# Substitutions in a minibinder against an IclR-type helix-turn-helix protein

The target, an HTH iclR-type domain-containing protein from Thermoproteota: MVCAKSQVLDEKGIKILKALAEFTEPATCKQISEKSGVPVKSVIGKMRALVRAGYVERPEKGKYIITDKGKEAIKK

The starting minibinder, 73 residues long: PPFSEKMVDEIADIVAEAGFVNFDEDDEEYFEEMVDFIEEIFIHYFDIDPKVYSRRDYYRLIKRVKRRLRARQ

Predicted structure:
């Protein structure tokens, strides 16, 4: 099992998680892109890695919400 | 329905960042995972309902995406 936390939680990953944390309901990648400043192509790609690592859930296709693990990852 | 060269290129751009470690389109588990991901691309990036595409359409698309990613190495 490769646990590449630094790759998943790179600058783009952190920006995505911080943006997701501001939503109270599942958000689309376009909404996340607009709030995070990360290009939508990169959001869609990184989102798969974030979901697989447990930082994000996908309750339905096209909609994402941060997990408790994701919230802990961006706490400072 | 045929996918344009531009669509294939853009899908490949997105897939390149997604962390797939296997590109064996004949592996059923990989195929299903890649289709699920590409459906997200159609929804999020292209604003297309992916239900218009058949399994055969996806198989051919995945092969074209794989070819693109190999060419970038």
């Amino acid at each position: 099992m490769v646990c590449a936390k630094s790759q998943v939680l790179d600058e783009k990953g952190i920006k995505i998680l911080k943006a997701l944390a501001e939503f109270t309901e599942p958000a689309t990648c376009k909404q996340i892109s607009e709030k995070s400043g990360v290009p939508v192509k990169s959001v869609i790609g990184k989102m798969r890695a974030l979901v697989r690592a447990g930082y994000v859930e996908r309750p339905e296709k096209g909609k994402y919400i941060i997990t408790d693990k994701g919230k802990e990852a961006i706490k400072k | 329905p045929p996918f344009s060269e531009k669509m294939v290129d853009e899908i490949a751009d997105i897939v390149a960042e997604a962390g797939f470690v296997n590109f064996d389109e004949d592996d059923e588990e990989y195929f299903e995972e890649m289709v699920d991901f590409i459906e997200e691309i159609f929804i999020h990036y292209f604003d297309i309902d992916p239900k218009v595409y058949s399994r055969r359409d996806y198989y051919r698309l995945i092969k074209r995406v794989k070819r693109r990613l190999r060419a970038r190495q």

All structures and outcomes here were computed, and none was checked by experiment.

The site centered on the target's helical stretch from V40 to R52, together with K12, C29, K30 and the loop residues R58, K61, G62 and Y64. From binder helix 1, D13 and E17 paired with target K41 and K12, while I14 lay against target K41 and I44. Helix 2 brought E33, D36, E39 and E40 to the target's R48, R52, R58 and K61, with binder F37 and Y45 adding aromatic contacts.

## F20R and H44E

According to the prediction, the F20R/H44E variant bound better than the starting design. Loop position 20 moved from target R48 to R52, despite the like charges. E44 kept the histidine's contact with target I44 and traded G62 for C29. An acid plausibly suited this basic surface, but neither substitution could be credited alone. Both were carried forward.

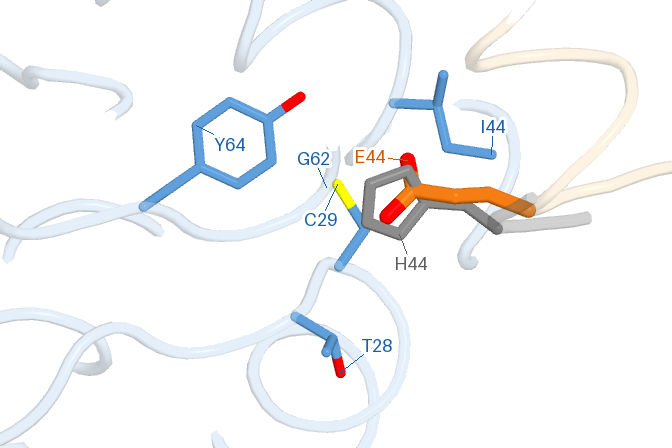
H44E near target C29, I44 and G62, with the old side chain gray, the new one orange and target residues blue. Dashes in these pictures mark polar contacts in a single prediction; some don't hold up in repeat predictions, and the text doesn't count them.

## E17R, E39P and Y45L

The E17R/E39P/Y45L variant's predicted affinity was far lower than that of the best design so far, and the binder could not be placed reliably. E17 and E39 had formed salt bridges with target K12 and K61, while Y45 had covered target V40, K41 and I44. Charge reversal, a proline within a helix and a smaller side chain could each have contributed.

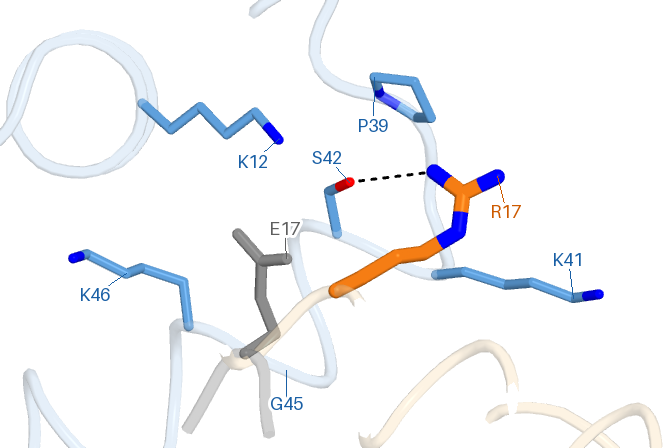
E17R beside target K12, S42, G45 and K46.

## E17H, E40K and I43V

Swapping in E17H, E40K and I43V left a much weaker predicted binder, with no trustworthy pose. E40 had paired with target R58 and hydrogen-bonded to target Y64 and the G62 backbone, a role lysine is poorly equipped to fill. The design also removed the acid facing target K12 and shortened a side chain that had rested on target K61.

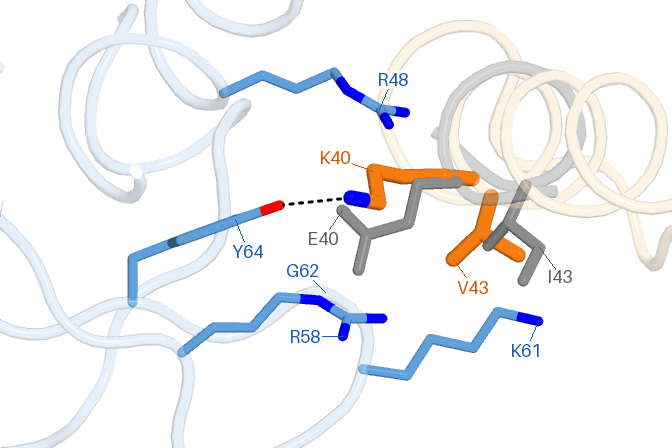
E40K and I43V with target R58, K61, G62 and Y64.

## I14V, D36Q and E44K

Introducing I14V, D36Q and E44K brought a large decline in modelled binding. The complex was too uncertain to read, leaving only the old contacts as clues. I14 had leaned on target K41 and I44, D36 had bridged to target R48, R58 and K61, and E44 had touched target C29 and I44. Losing two acids and adding a lysine probably worked against the site's positive charge.

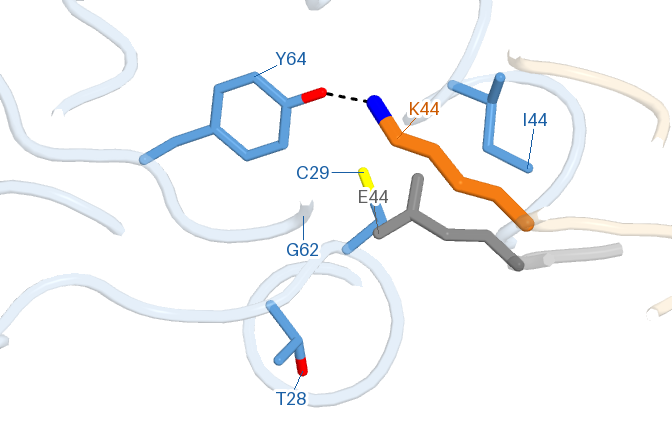
E44K among target T28, C29, I44 and Y64.

## I14E and R20D

With I14E and R20D introduced, computed affinity fell sharply, and no dependable binding geometry emerged. Aspartate might have been expected to suit the nearby target R52. Glutamate at 14, however, put a charge where isoleucine had made nonpolar contact with target K41 and I44. That seemed the likelier cost, though the two were not separated.

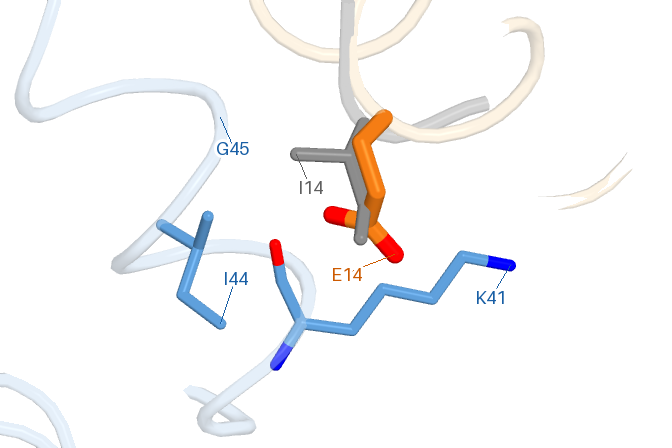
I14E against target K41, I44 and G45.

## E10W, F37D and E40Q

The E10W/F37D/E40Q variant was predicted to bind far worse than the best design so far, and its position on the target was unresolved. The substitutions removed the charges that had paired E10 with target K41 and E40 with target R58, along with the ring lying against target R48. Any of those losses could have mattered.

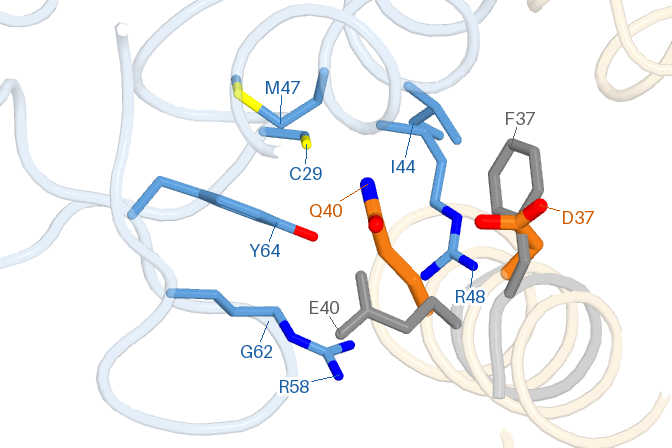
E40Q and F37D near target I44, R48, R58 and Y64.

## D13G, E17D and Y45L

For D13G/E17D/Y45L, modelled affinity came out much lower than for the best design so far. Glycine gave up the salt bridge to target K41. The shorter D17 no longer reached target K12 and only grazed S42, and L45 retained target K41 but lost V40 and I44. The grip around target K41 thus appeared to loosen from several sides.

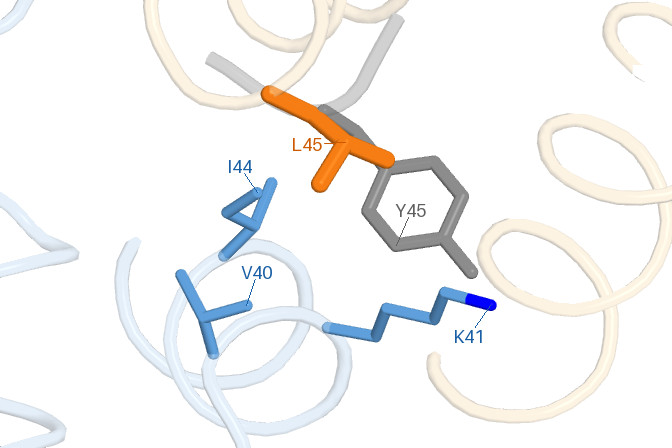
Y45L next to target V40, K41 and I44.

## E44F

With E44F swapped in, the design was expected to bind about as well as the best so far. The ring lay against target K61 and G62, whereas glutamate had met target C29 and I44. One set of contacts may have compensated for the other, so a negative charge did not seem essential here. E44 stayed.

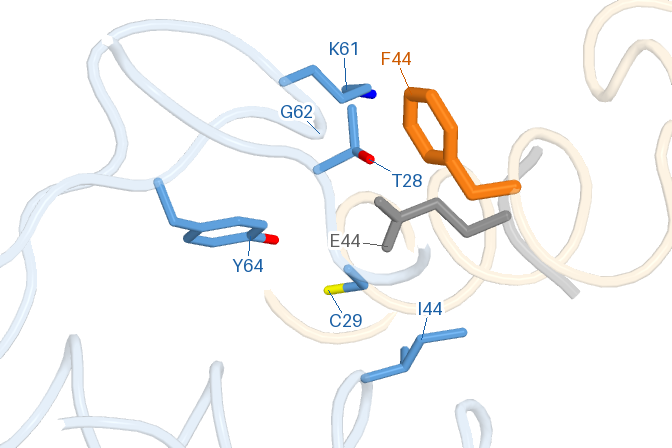
E44F with target C29, I44, K61 and G62.

## D13E

Introducing D13E gave essentially no shift in predicted binding. The longer acid still formed the salt bridge to target K41, whose flexible side chain could presumably accommodate either length. D13 was retained.

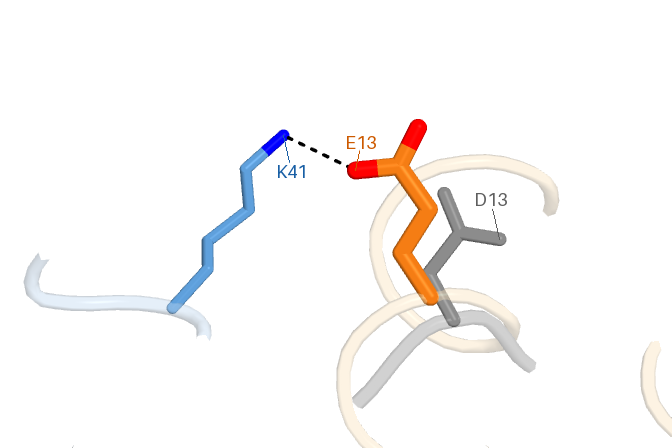
D13E beside target K41.

## R20Q and Y45K

With R20Q and Y45K in place, computed affinity fell. Glutamine removed the like-charge pairing with target R52 but kept only a glancing contact there. K45 touched target K41 without covering V40 and I44 as tyrosine had. Exchanging a broad ring for a positive charge beside a lysine was a plausible cause, though not an isolated one.

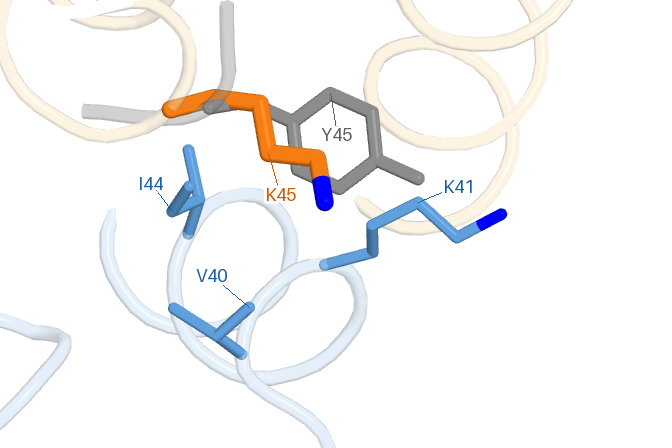
Y45K near target V40, K41 and I44.

## E10R

According to the prediction, the E10R variant bound far worse than the best design so far. E10 had formed a salt bridge with target K41, and arginine put a positive charge next to that same lysine. As the only substitution, it gave the cleanest indication that turning attraction into repulsion here was costly.

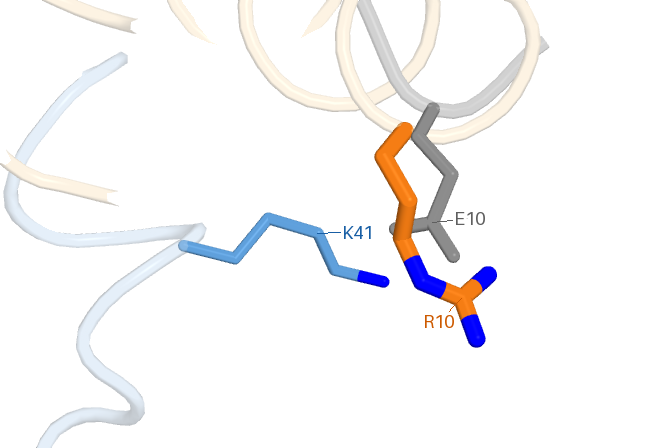
E10R alongside target K41.

## D13E and E44K

The D13E/E44K variant's modelled affinity was far below that of the best design so far. E13 preserved the bridge to target K41. K44 kept target C29 and I44, added G62 and even hydrogen-bonded to Y64, although binder R20 and E40 lost packing against target R52 and R58. Since D13E alone had been neutral, the lysine was the likely culprit, its charge apparently outweighing its new contacts.

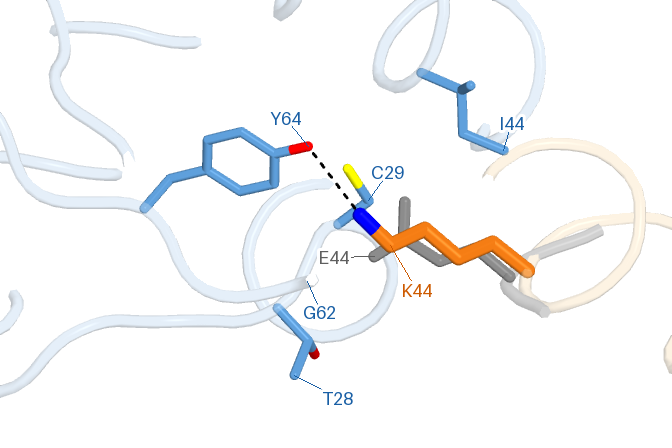
E44K with target C29, I44, G62 and Y64.

## A18S

Swapping in A18S produced a stronger predicted binder. Serine kept alanine's contacts with target G45 and R48, and a backbone hydrogen bond to target R52 appeared. Binder E33 also regained a salt bridge to target R48, while R20 stopped resting on target R52. A small polar residue seemed to fit this close approach to the target helix, and S18 was carried forward.

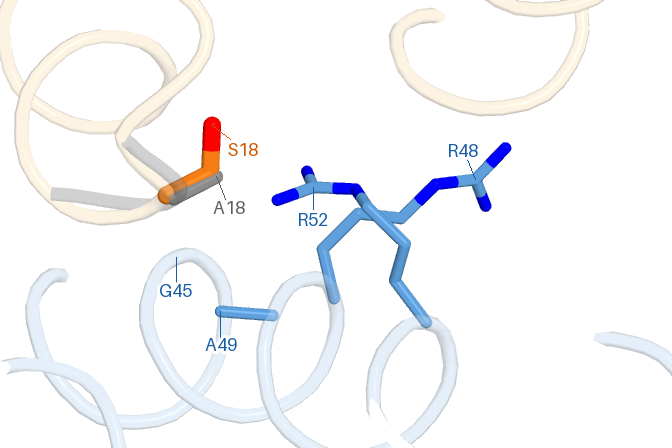
A18S among target G45, R48, A49 and R52.

## F3L, F37L and I62M

Introducing F3L, F37L and I62M yielded an improvement in computed binding. L37 lay against target R48 as phenylalanine had, but that arginine changed partners, leaving binder E33 and gaining a salt bridge with E40 and a backbone hydrogen bond with D36. Binder E17 also hydrogen-bonded to target S42.

Positions 3 and 62 had no consistent target contact before or after. That made F37L the most direct explanation, although effects through the binder's fold remained possible. All three were kept.

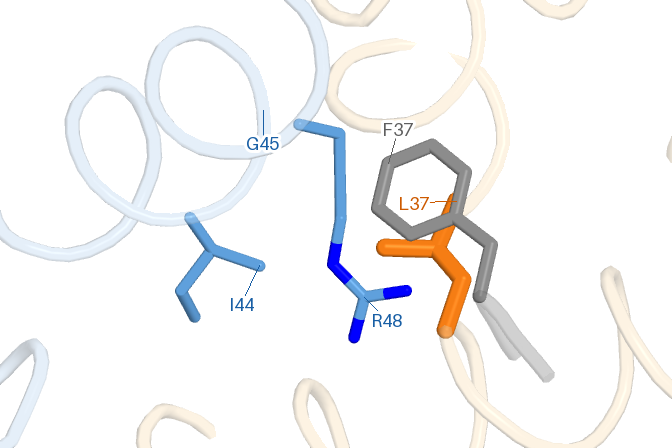
F37L near target I44, G45 and R48.

## I41T, I43E and D47G

With I41T, I43E and D47G introduced, predicted affinity dropped. Positions 41 and 43 only brushed target I44 and K30, respectively, both before and after. The clearest change was in the binder's loop, where glycine lost the salt bridge from D47 to target K30 and may also have added flexibility.

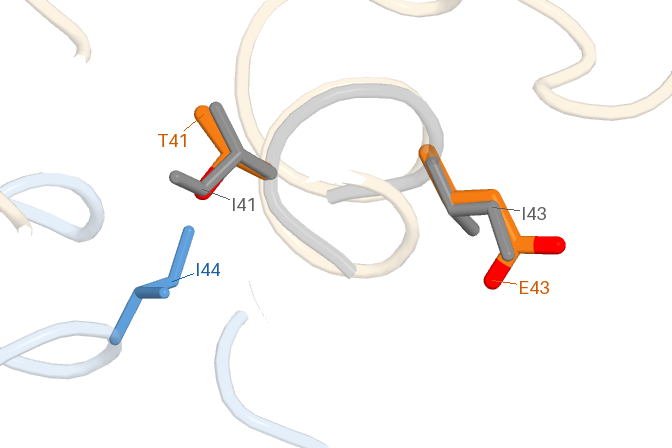
I41T and I43E with target I44.

## E17A, Y30Q and R68I

The E17A/Y30Q/R68I variant was modelled as binding worse than the best design so far. Alanine lost the salt bridge to target K12 and the hydrogen bond to S42, leaving faint contact with target G45 and K46. Binder positions 30 and 68 had no lasting contact with the target, so the missing glutamate was the simplest reading, though unproven.

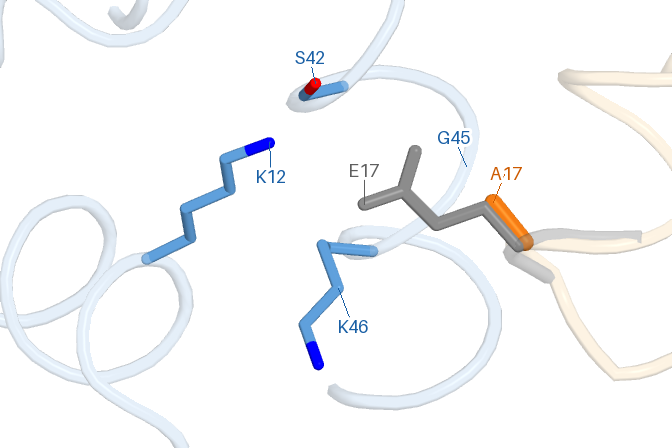
E17A beside target K12, S42, G45 and K46.

## D36R, E39P and E44R

For D36R/E39P/E44R, expected affinity was far lower than for the best design so far, and the docking was unreliable. D36 had paired with target R48 and R58, E39 with target K61, and E44 had hydrogen-bonded to the target's K30 backbone. The arginines probably met repulsion, and proline may have distorted helix 2.

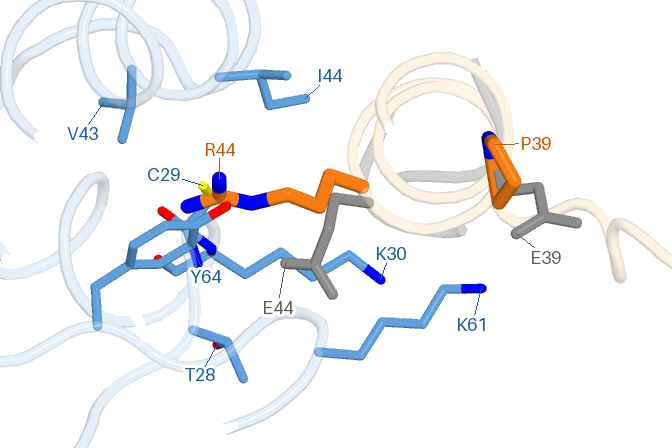
E44R and E39P, overlaid on the earlier design's pose, with target C29, K30, I44 and K61.

## I41T

With I41T swapped in alone, the design was predicted to bind much like the best so far. Either side chain just skimmed target I44, and binder E10 picked up a salt bridge to target K41. This suggested that the earlier I41T/I43E/D47G decline had come mainly from one or both of the other substitutions. I41 was retained.

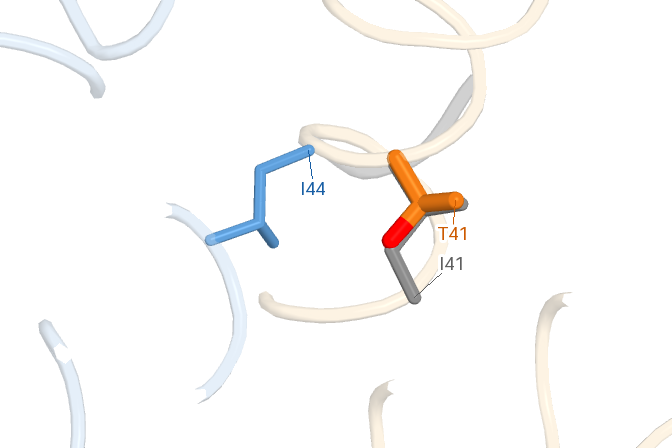
I41T next to target I44.

## The best design and what the target wants

The best design carried F3L, A18S, F20R, F37L, H44E and I62M. It was predicted to bind far better than the start, with a confidently modelled interface.

Its sequence: PPLSEKMVDEIADIVAESGRVNFDEDDEEYFEEMVDLIEEIFIEYFDIDPKVYSRRDYYRLMKRVKRRLRARQ

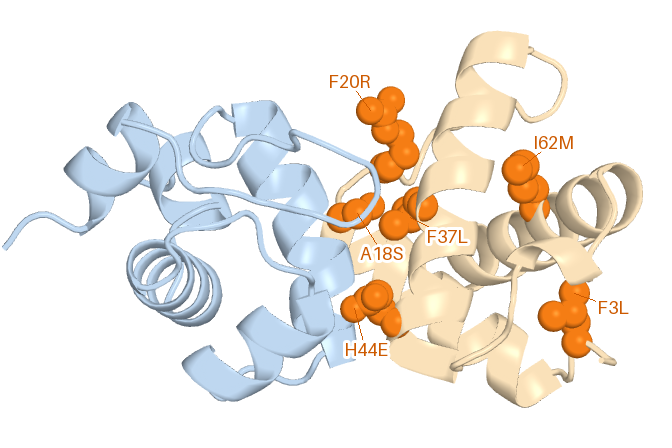
The whole final complex, with the target pale blue, the binder pale orange and side chains that differ from the start as orange spheres.

The predictions favored acids placed opposite the target's lysines and arginines. On binder helix 1, that meant E10 and either acid at 13 near target K41, plus glutamate at 17 to reach target K12 and S42. Further along, D36 and E40 engaged the target's R48, R58 and Y64 between them, E39 met target K61, and D47 met target K30. Many of these were changed only in combination, so their individual weights remained uncertain.

Between the charges, the favored design kept hydrophobic I14 against target K41 and I44, aromatic Y45 over target V40 and K41, and leucine at 37 against target R48. Serine beat alanine at binder position 18, position 44 accepted glutamate or phenylalanine, and position 41 tolerated threonine.

The clearest thing to avoid was positive charge at binder position 10 or 44. Designs that stripped several acids, put proline in helix 2 or charged the hydrophobic positions also had weaker predicted binding. Net charge alone was an incomplete guide, since the best design kept R20 near target R52 while the more acidic I14E/R20D design fared badly.